# Nanobody substitutions against an RNA polymerase sigma-70 region 2 domain-containing protein

The target, an RNA polymerase sigma-70 region 2 domain-containing protein from Segetibacter aerophilus: MTKSKIMRSSVEEDLLKVLLNNPSDGITELYDVYASVIYGSILKTVNDTDKASDILLEVFKEFIARVKAAQIGEETIFFCLYKIAQRIK

The starting nanobody, numbered sequentially along the chain: EVQLVESGGGLVQPGGSLRLSCTASGMTSNRYVMGWYRQAPGNQRELAATIFRGGSTRYADSVKGRFTISRDKNTVYLQMNSLKPEDTAVYYCHLWAVGAGGENLDYWGQGTQVTVSS

Co-folded model of the target and the binder:
């Protein structure tokens, strides 16, 4: 069951609920969990810390917009963020 | 390796209170989420409460207003008040993190029995 191995956990679902119910708190919690891992992924491809930081901000802005529009799938939050990063660069 | 040590379970009468604690060790970072799940006989394991690093909390509807989750560094607590027979379950400490490769990492305690009975 390959899809079930990449599906969001209940913790990730709760994080999305925090985001929708209280955006300021949800953004903080989202960033605390994912920012460093996504930044590391971006930096490997762009090899420029200022560019990687700019892309990271755009990735989170786009992800949040998709959550508010109910336009994210059932994949893990990491995978969603990773795909957005691949599109922007 | 991550280890979770739980304590605080037991037998109480309806309306009683219990406080669970769980101490985590062996983490490679401090960016992790902790919580409590529970499993009654014949049921699937279900969320009771979650606390995020920034202090945000989430509760199952069945425990809202009665349970309070809190955290002090690597120790998480669950204060359970106004306990009902329906709260009888094994309570599991849970730690969730995202690995360097983006993988979800789940760690579970051994479980502590909570029994609410006349």
């Amino acid at each position: 069951m390959t899809k079930s191995k990449i599906m969001r956990s209940s913790v990730e679902e709760d994080l999305l609920k925090v985001l929708l119910n209280n955006p300021s708190d949800g953004i903080t919690e989202l960033y605390d969990v994912y920012a460093s891992v996504i930044y590391g992924s971006i930096l490997k491809t762009v090899n420029d810390t200022d560019k990687a930081s700019d892309i990271l901000l755009e990735v989170f802005k786009e992800f949040i917009a998709r959550v508010k529009a109910a336009q994210i799938g059932e994949e893990t939050i990491f995978f969603c963020l990773y795909k957005i990063a691949q599109r922007i660069k | 390796e991550v280890q979770l040590v739980e304590s605080g379970g037991g037998l109480v009468q309806p309306g009683g209170s219990l406080r669970l604690s769980c101490t985590a060790s062996g983490m490679t970072s401090n960016r992790y989420v902790m919580g409590w799940y529970r499993q009654a006989p014949g049921n699937q394991r279900e969320l009771a409460a979650t606390i995020f690093r920034g202090g945000s909390t989430r509760y199952a509807d069945s425990v809202k207003g009665r349970f309070t989750i809190s955290r002090d560094k690597n120790t998480v607590y669950l204060q359970m008040n106004s306990l009902k027979p329906e709260d009888t379950a094994v309570y599991y400490c849970h730690l969730w993190a995202v690995g360097a490769g983006g993988e979800n990492l789940d760690y579970w305690g051994q479980g502590t029995q909570v029994t609410v009975s006349s």

All structures and binding changes described here are computational predictions, and none has been confirmed by measurement.

Variant 1. What R31M and W96V together produce is far weaker predicted binding. In the starting design, Arg31 of CDR1 hydrogen-bonds to target Ser36, while Trp96 of CDR3 hydrogen-bonds to target Ser9 and lies against Val11, Glu12 and Val33. The variant cannot be placed reliably on the target. Both replacements give up a hydrogen-bonding group, and valine is much smaller than tryptophan, but the pair does not show which loss matters. The starting design remains the working design.

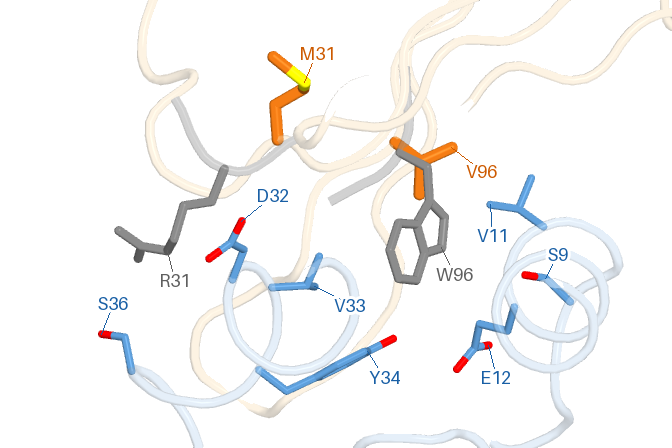
W96V and R31M near target Ser9, Val11, Glu12, Val33 and Ser36, with old side chains in gray, new ones in orange and target residues in blue. Dashes in these pictures mark polar contacts in a single prediction; the text goes by what most predictions agree on, which may be fewer bonds.

Variant 2. If V98Q is engineered into this binder, the target is expected to find it a far looser partner. Val98 in CDR3 rests on target Val33 and Tyr34, whereas glutamine keeps only Tyr34. The binder shifts, and its Phe52 leaves target Asp14 and Val18 for Val33. A longer, polar side chain seems a poor match for this hydrophobic patch, and Val98 stays.

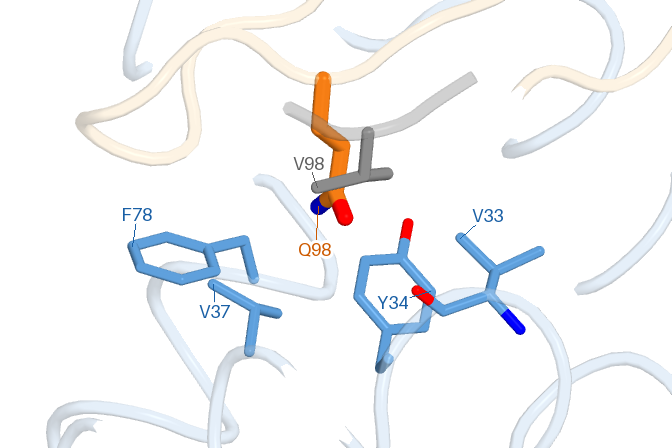
V98Q beside target Val33, Tyr34, Val37 and Phe78.

Variant 3. Following W96T, the binder is predicted to bind much more weakly. No dependable pose emerges, so the new contacts are unknown, but a change at position 96 is evidently enough for a large loss. Threonine is probably too short to span target Ser9, Val11, Glu12 and Val33 as the indole ring does. The substitution is dropped.

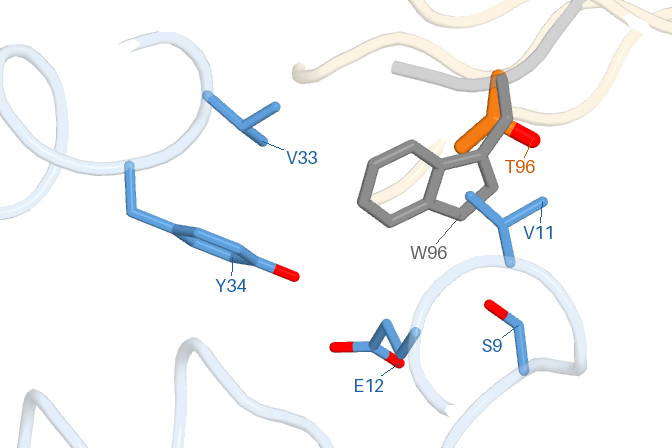
W96T laid onto the working design's pose, near target Ser9, Val11, Glu12 and Val33.

Variant 4. What R58W produces in the model is far weaker binding. Arg58 in CDR2 forms a salt bridge with target Asp14 and lies along Lys17 and Val18, which puts its charge near the like charge of Lys17. With tryptophan, the binder has no convincing placement. The rigid, bulky ring may be hard to fit against this helix, though there is no pose to confirm that. The working design is unchanged.

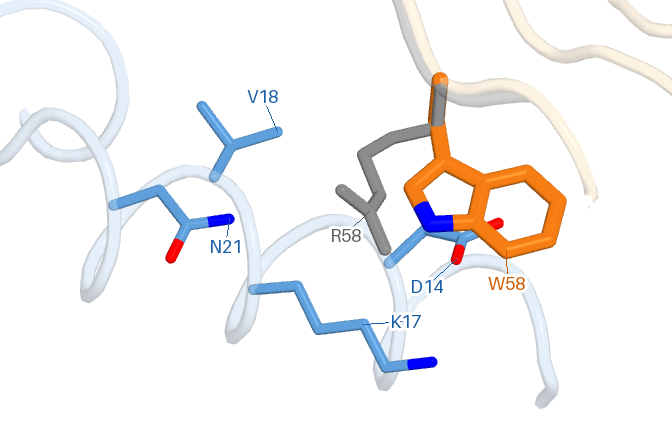
R58W laid onto the working design's pose, near target Asp14, Lys17 and Val18.

Variant 5. With F52V engineered in, the target is predicted to find the binder a much looser partner. Phe52 in CDR2 reaches across target Val11, Asp14, Leu15, Val18 and Glu29, and the valine variant yields no reliable complex. Valine is also hydrophobic, so the size and flat shape of the phenyl ring are the likely requirement. Phe52 is retained.

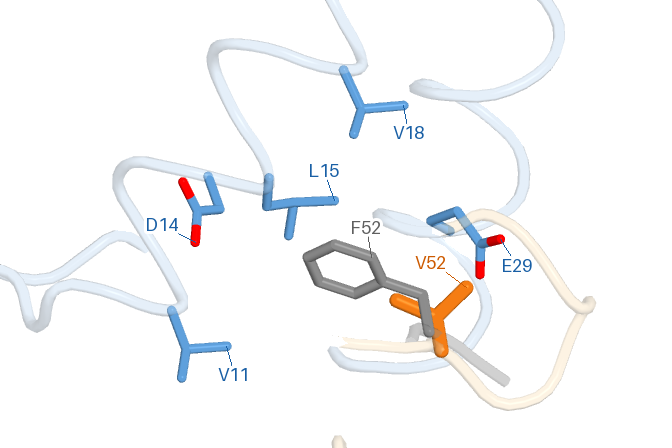
F52V laid onto the working design's pose, near target Val11, Asp14, Leu15, Val18 and Glu29.

Variant 6. Following G102P, computed binding is far weaker. Gly102 in CDR3 only grazes target Val37 and Phe78, and proline makes no lasting contact. The binder nevertheless moves: its Tyr37 loses a hydrogen bond to target Ser10, and Phe52 slides off target Asp14 and Val18. Because proline restricts the backbone, the cost plausibly comes from an altered loop shape. Glycine stays.

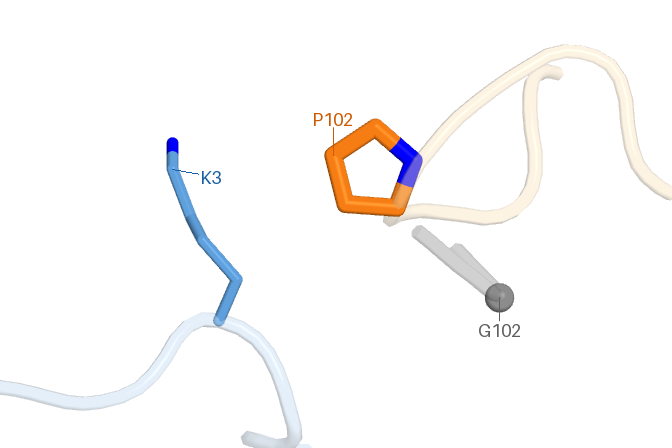
G102P with the working design laid onto the variant's pose, and target Lys3 drawn.

Variant 7. What W96L produces is a large drop in predicted binding. Leucine still touches target Ser9 and Val11, but it lacks tryptophan's hydrogen bond to Ser9 and its reach to Glu12 and Val33. The pose changes, and the binder's own Val33 loses target Val11. Taken with threonine and valine, this suggests that position 96 needs the breadth of the indole. Trp96 is kept.

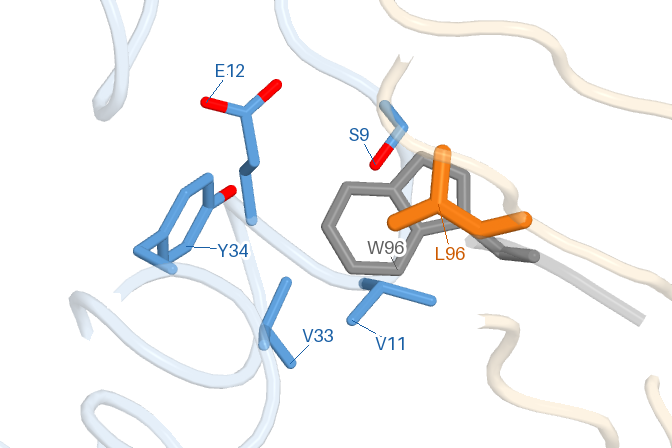
W96L beside target Ser9, Val11, Glu12, Val33 and Tyr34.

Variant 8. If V98K is introduced, the target is expected to find this binder a far looser partner. Valine's fit against target Val33 and Tyr34 gives way to a complex that cannot be modelled with confidence. Lysine, like glutamine, brings a long side chain with a polar end to a surface that appears to prefer a compact hydrophobe. It is not carried forward.

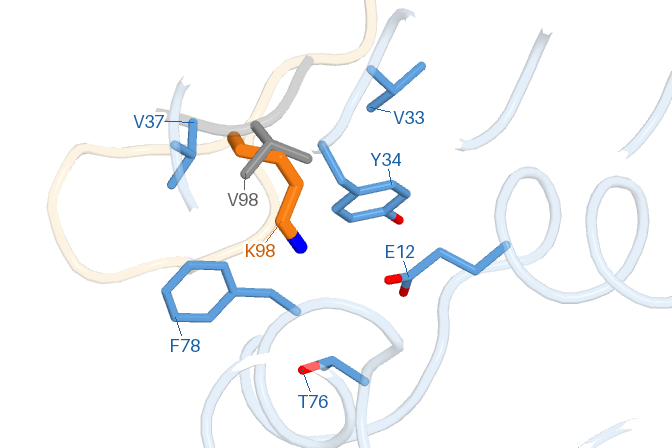
V98K near target Glu12, Val33, Tyr34, Val37 and Phe78.

Variant 9. Following R58K, the binder is predicted to bind more weakly. Lysine still touches target Asp14 but loses the salt bridge and the packing against Lys17 and Val18, while its charge remains close to Lys17. It may therefore pay for the repulsion without arginine's compensating contacts. A new salt bridge from binder Arg53 to target Asp32 does not rescue the variant, and the working design stands.

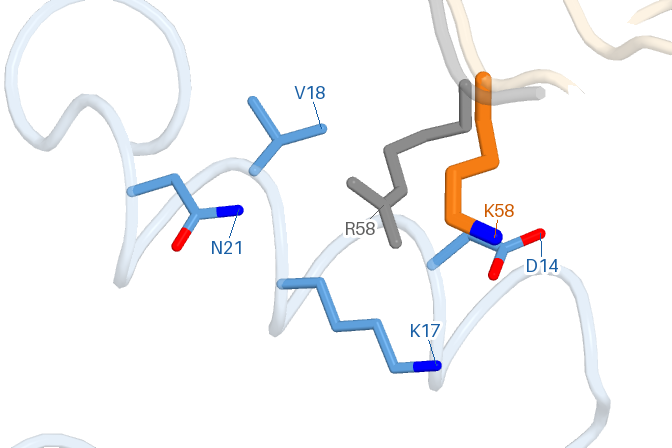
R58K beside target Asp14, Lys17 and Val18.

Variant 10. What T50A produces is weaker modelled binding. Thr50 in CDR2 just brushes target Asp14, and alanine has no persistent contact. The binder settles differently, with its Tyr37 trading a hydrogen bond to target Ser10 for one to the Val11 backbone, and Phe52 leaving target Asp14. So light a contact hardly explains the loss, but threonine may help seat its neighbours. It is retained.

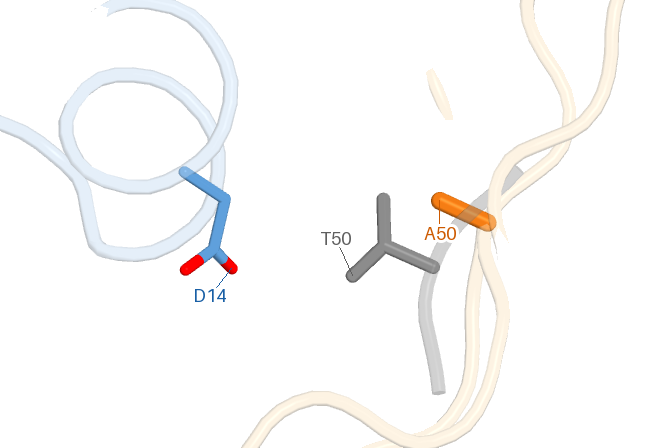
T50A beside target Asp14.

Variant 11. If S56A is engineered into this binder, the target is predicted to find it a tighter partner. Alanine at this CDR2 position gives up serine's side-chain hydrogen bond to target Glu29, while preserving the backbone bond to Glu29 and the packing on Val18 and Glu29. Binder Arg31 gains a salt bridge and a hydrogen bond with target Asp32, and Arg53 packs against the same residue, although Phe52 loses target Val18. The hydroxyl appears dispensable, and the gain may come from the closer engagement of Asp32. This variant becomes the working design.

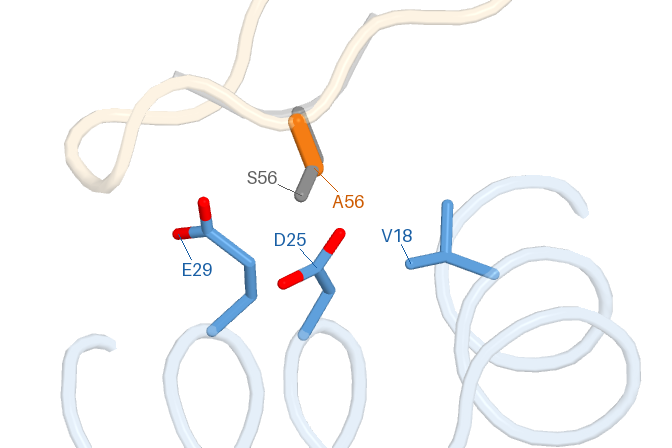
S56A beside target Val18, Asp25 and Glu29.

Variant 12. Following F52Y, predicted binding is much weaker. Tyrosine keeps target Leu15 and Glu29 but loses Val11 and Asp14, and binder Asn104 parts from target Ser4. The added hydroxyl probably finds neither room nor a partner on this largely nonpolar surface. Since valine also fares badly, the site seems to select for phenylalanine's shape as well as its hydrophobicity. The working design keeps Phe52.

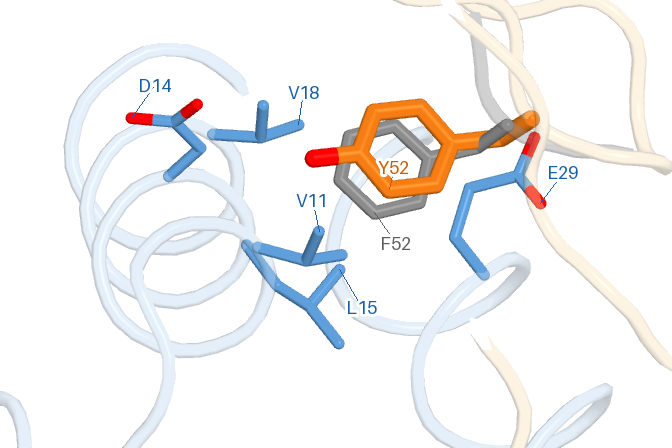
F52Y among target Val11, Asp14, Leu15, Val18 and Glu29.

Variant 13. What G54R produces is tighter predicted binding. Gly54 in CDR2 offers only a backbone hydrogen bond to target Glu29. Arginine preserves it and lays its side chain across target Thr28, Glu29 and Asp32. The added packing is the likely benefit, and a positive charge suits this acidic stretch, although Arg54 forms no salt bridge in the model. The gain comes despite binder Arg31 losing its salt bridge to target Asp32. G54R joins S56A in the working design.

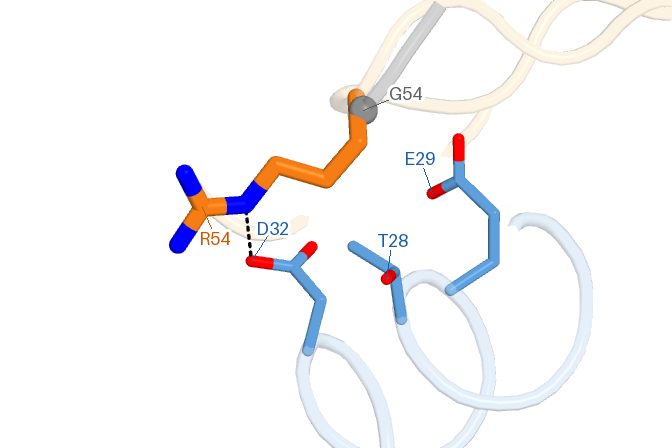
G54R beside target Thr28, Glu29 and Asp32.

Variant 14. With F52V and T57S both engineered in, the target is expected to find the binder a far looser partner. Val52 abandons target Val11, Asp14 and Leu15 and sits against Glu29 and Asp32, while Ser57 in CDR2 loses threonine's faint contact with target Val18. The binder is repositioned, and its Thr50 no longer hydrogen-bonds to target Asp14. F52V is the likelier cause, given its effect alone in variant 5, but T57S has no separate test. Neither is kept.

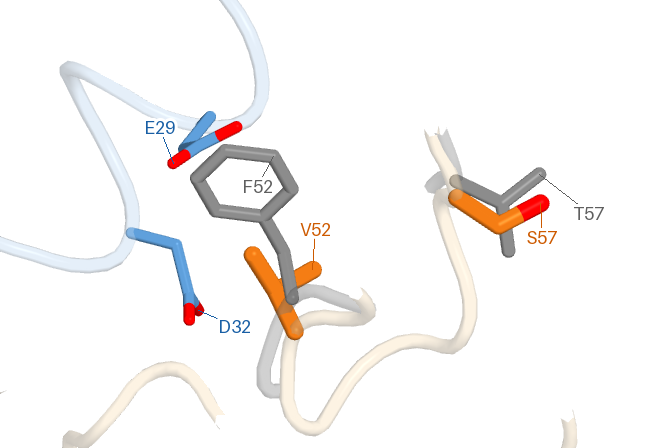
F52V and T57S with the working design laid onto the variant's pose, near target Glu29 and Asp32.

Variant 15. Following S29F and R58S, the binder is predicted to bind more strongly. Position 29 in CDR1 has no stable target contact as either residue. Ser58 keeps a contact with target Asp14, giving up arginine's salt bridge and its packing on Lys17 and Val18, but also the repulsion from Lys17. Framework Leu47 now meets target Ser10 and Val11, and binder Thr50 packs on target Asp14, while the hydrogen bonds from binder Tyr37 and Trp96 to target Ser10 and Ser9 disappear. A small, neutral residue at 58 may relieve crowding and repulsion in a way that tryptophan and lysine cannot, but the credit cannot be divided between the substitutions. Both enter the working design.

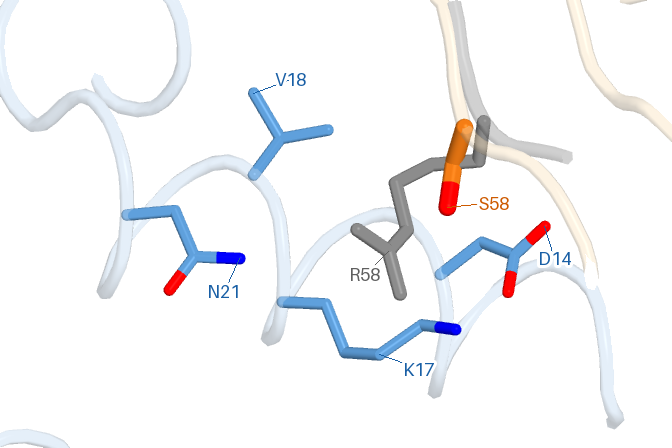
R58S beside target Asp14, Lys17 and Val18.

Variant 16. What Y59V produces is essentially unaltered predicted binding. Tyr59 in CDR2 only skims target Lys17, and valine makes no sustained contact. The ring seems to add little at this edge of the interface. With no clear gain, the working design keeps Tyr59.

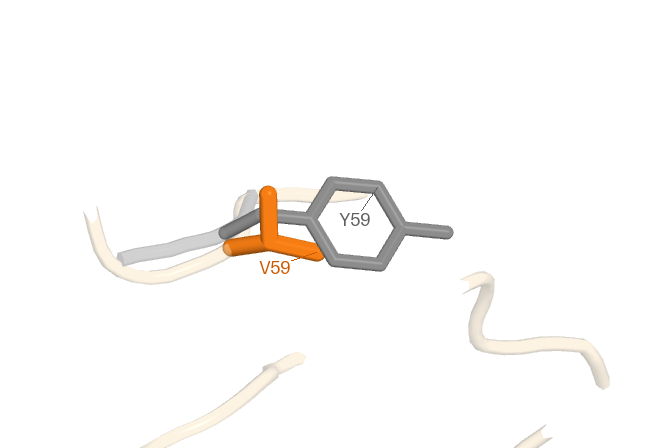
Y59V, with no target residue close enough to be drawn.

The best design overall is variant 15, which carries S29F, G54R, S56A and R58S. It has a confidently modelled interface and is predicted to bind far better than the starting nanobody.

Its sequence: EVQLVESGGGLVQPGGSLRLSCTASGMTFNRYVMGWYRQAPGNQRELAATIFRRGATSYADSVKGRFTISRDKNTVYLQMNSLKPEDTAVYYCHLWAVGAGGENLDYWGQGTQVTVSS

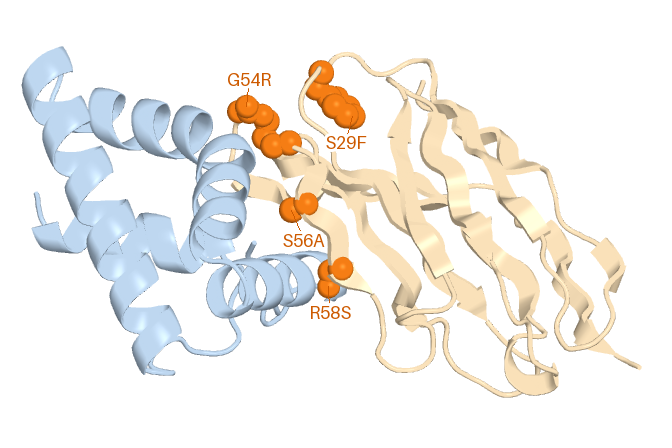
The whole final complex, with the target in pale blue, the binder in pale orange and the side chains that differ from the start as orange spheres.

Against this target, the predictions favor a hydrophobic centre built on three binder residues. Position 52 needs phenylalanine over target Val11, Leu15 and Val18, position 96 needs tryptophan across target Val11, Glu12 and Val33, and position 98 suits a compact hydrophobe such as valine against target Val33 and Tyr34. Binder Leu47 extends this packing to target Ser10 and Val11, while hydrogen bonds from Thr50 to target Asp14 and from Asn104 to target Glu12 flank it.

Along the target's acidic Glu29 and Asp32, the predictions favor backbone hydrogen bonds from binder positions 54 to 56 to Glu29, with arginine at 54 and alanine at 56. Binder Arg31 and Arg53 supply salt bridges to target Asp32. Near target Lys17, a small, neutral residue at binder position 58 is compatible with the best predicted binding, though it is tested only alongside Phe29.

The changes to avoid, on these predictions, are smaller side chains at binder positions 52 and 96, a hydroxyl on the ring at 52, long polar or charged residues at 98, and tryptophan or lysine at 58. Alanine at 50 and proline at 102 are also disfavored, even though the residues they replace make little contact with the target in the starting design.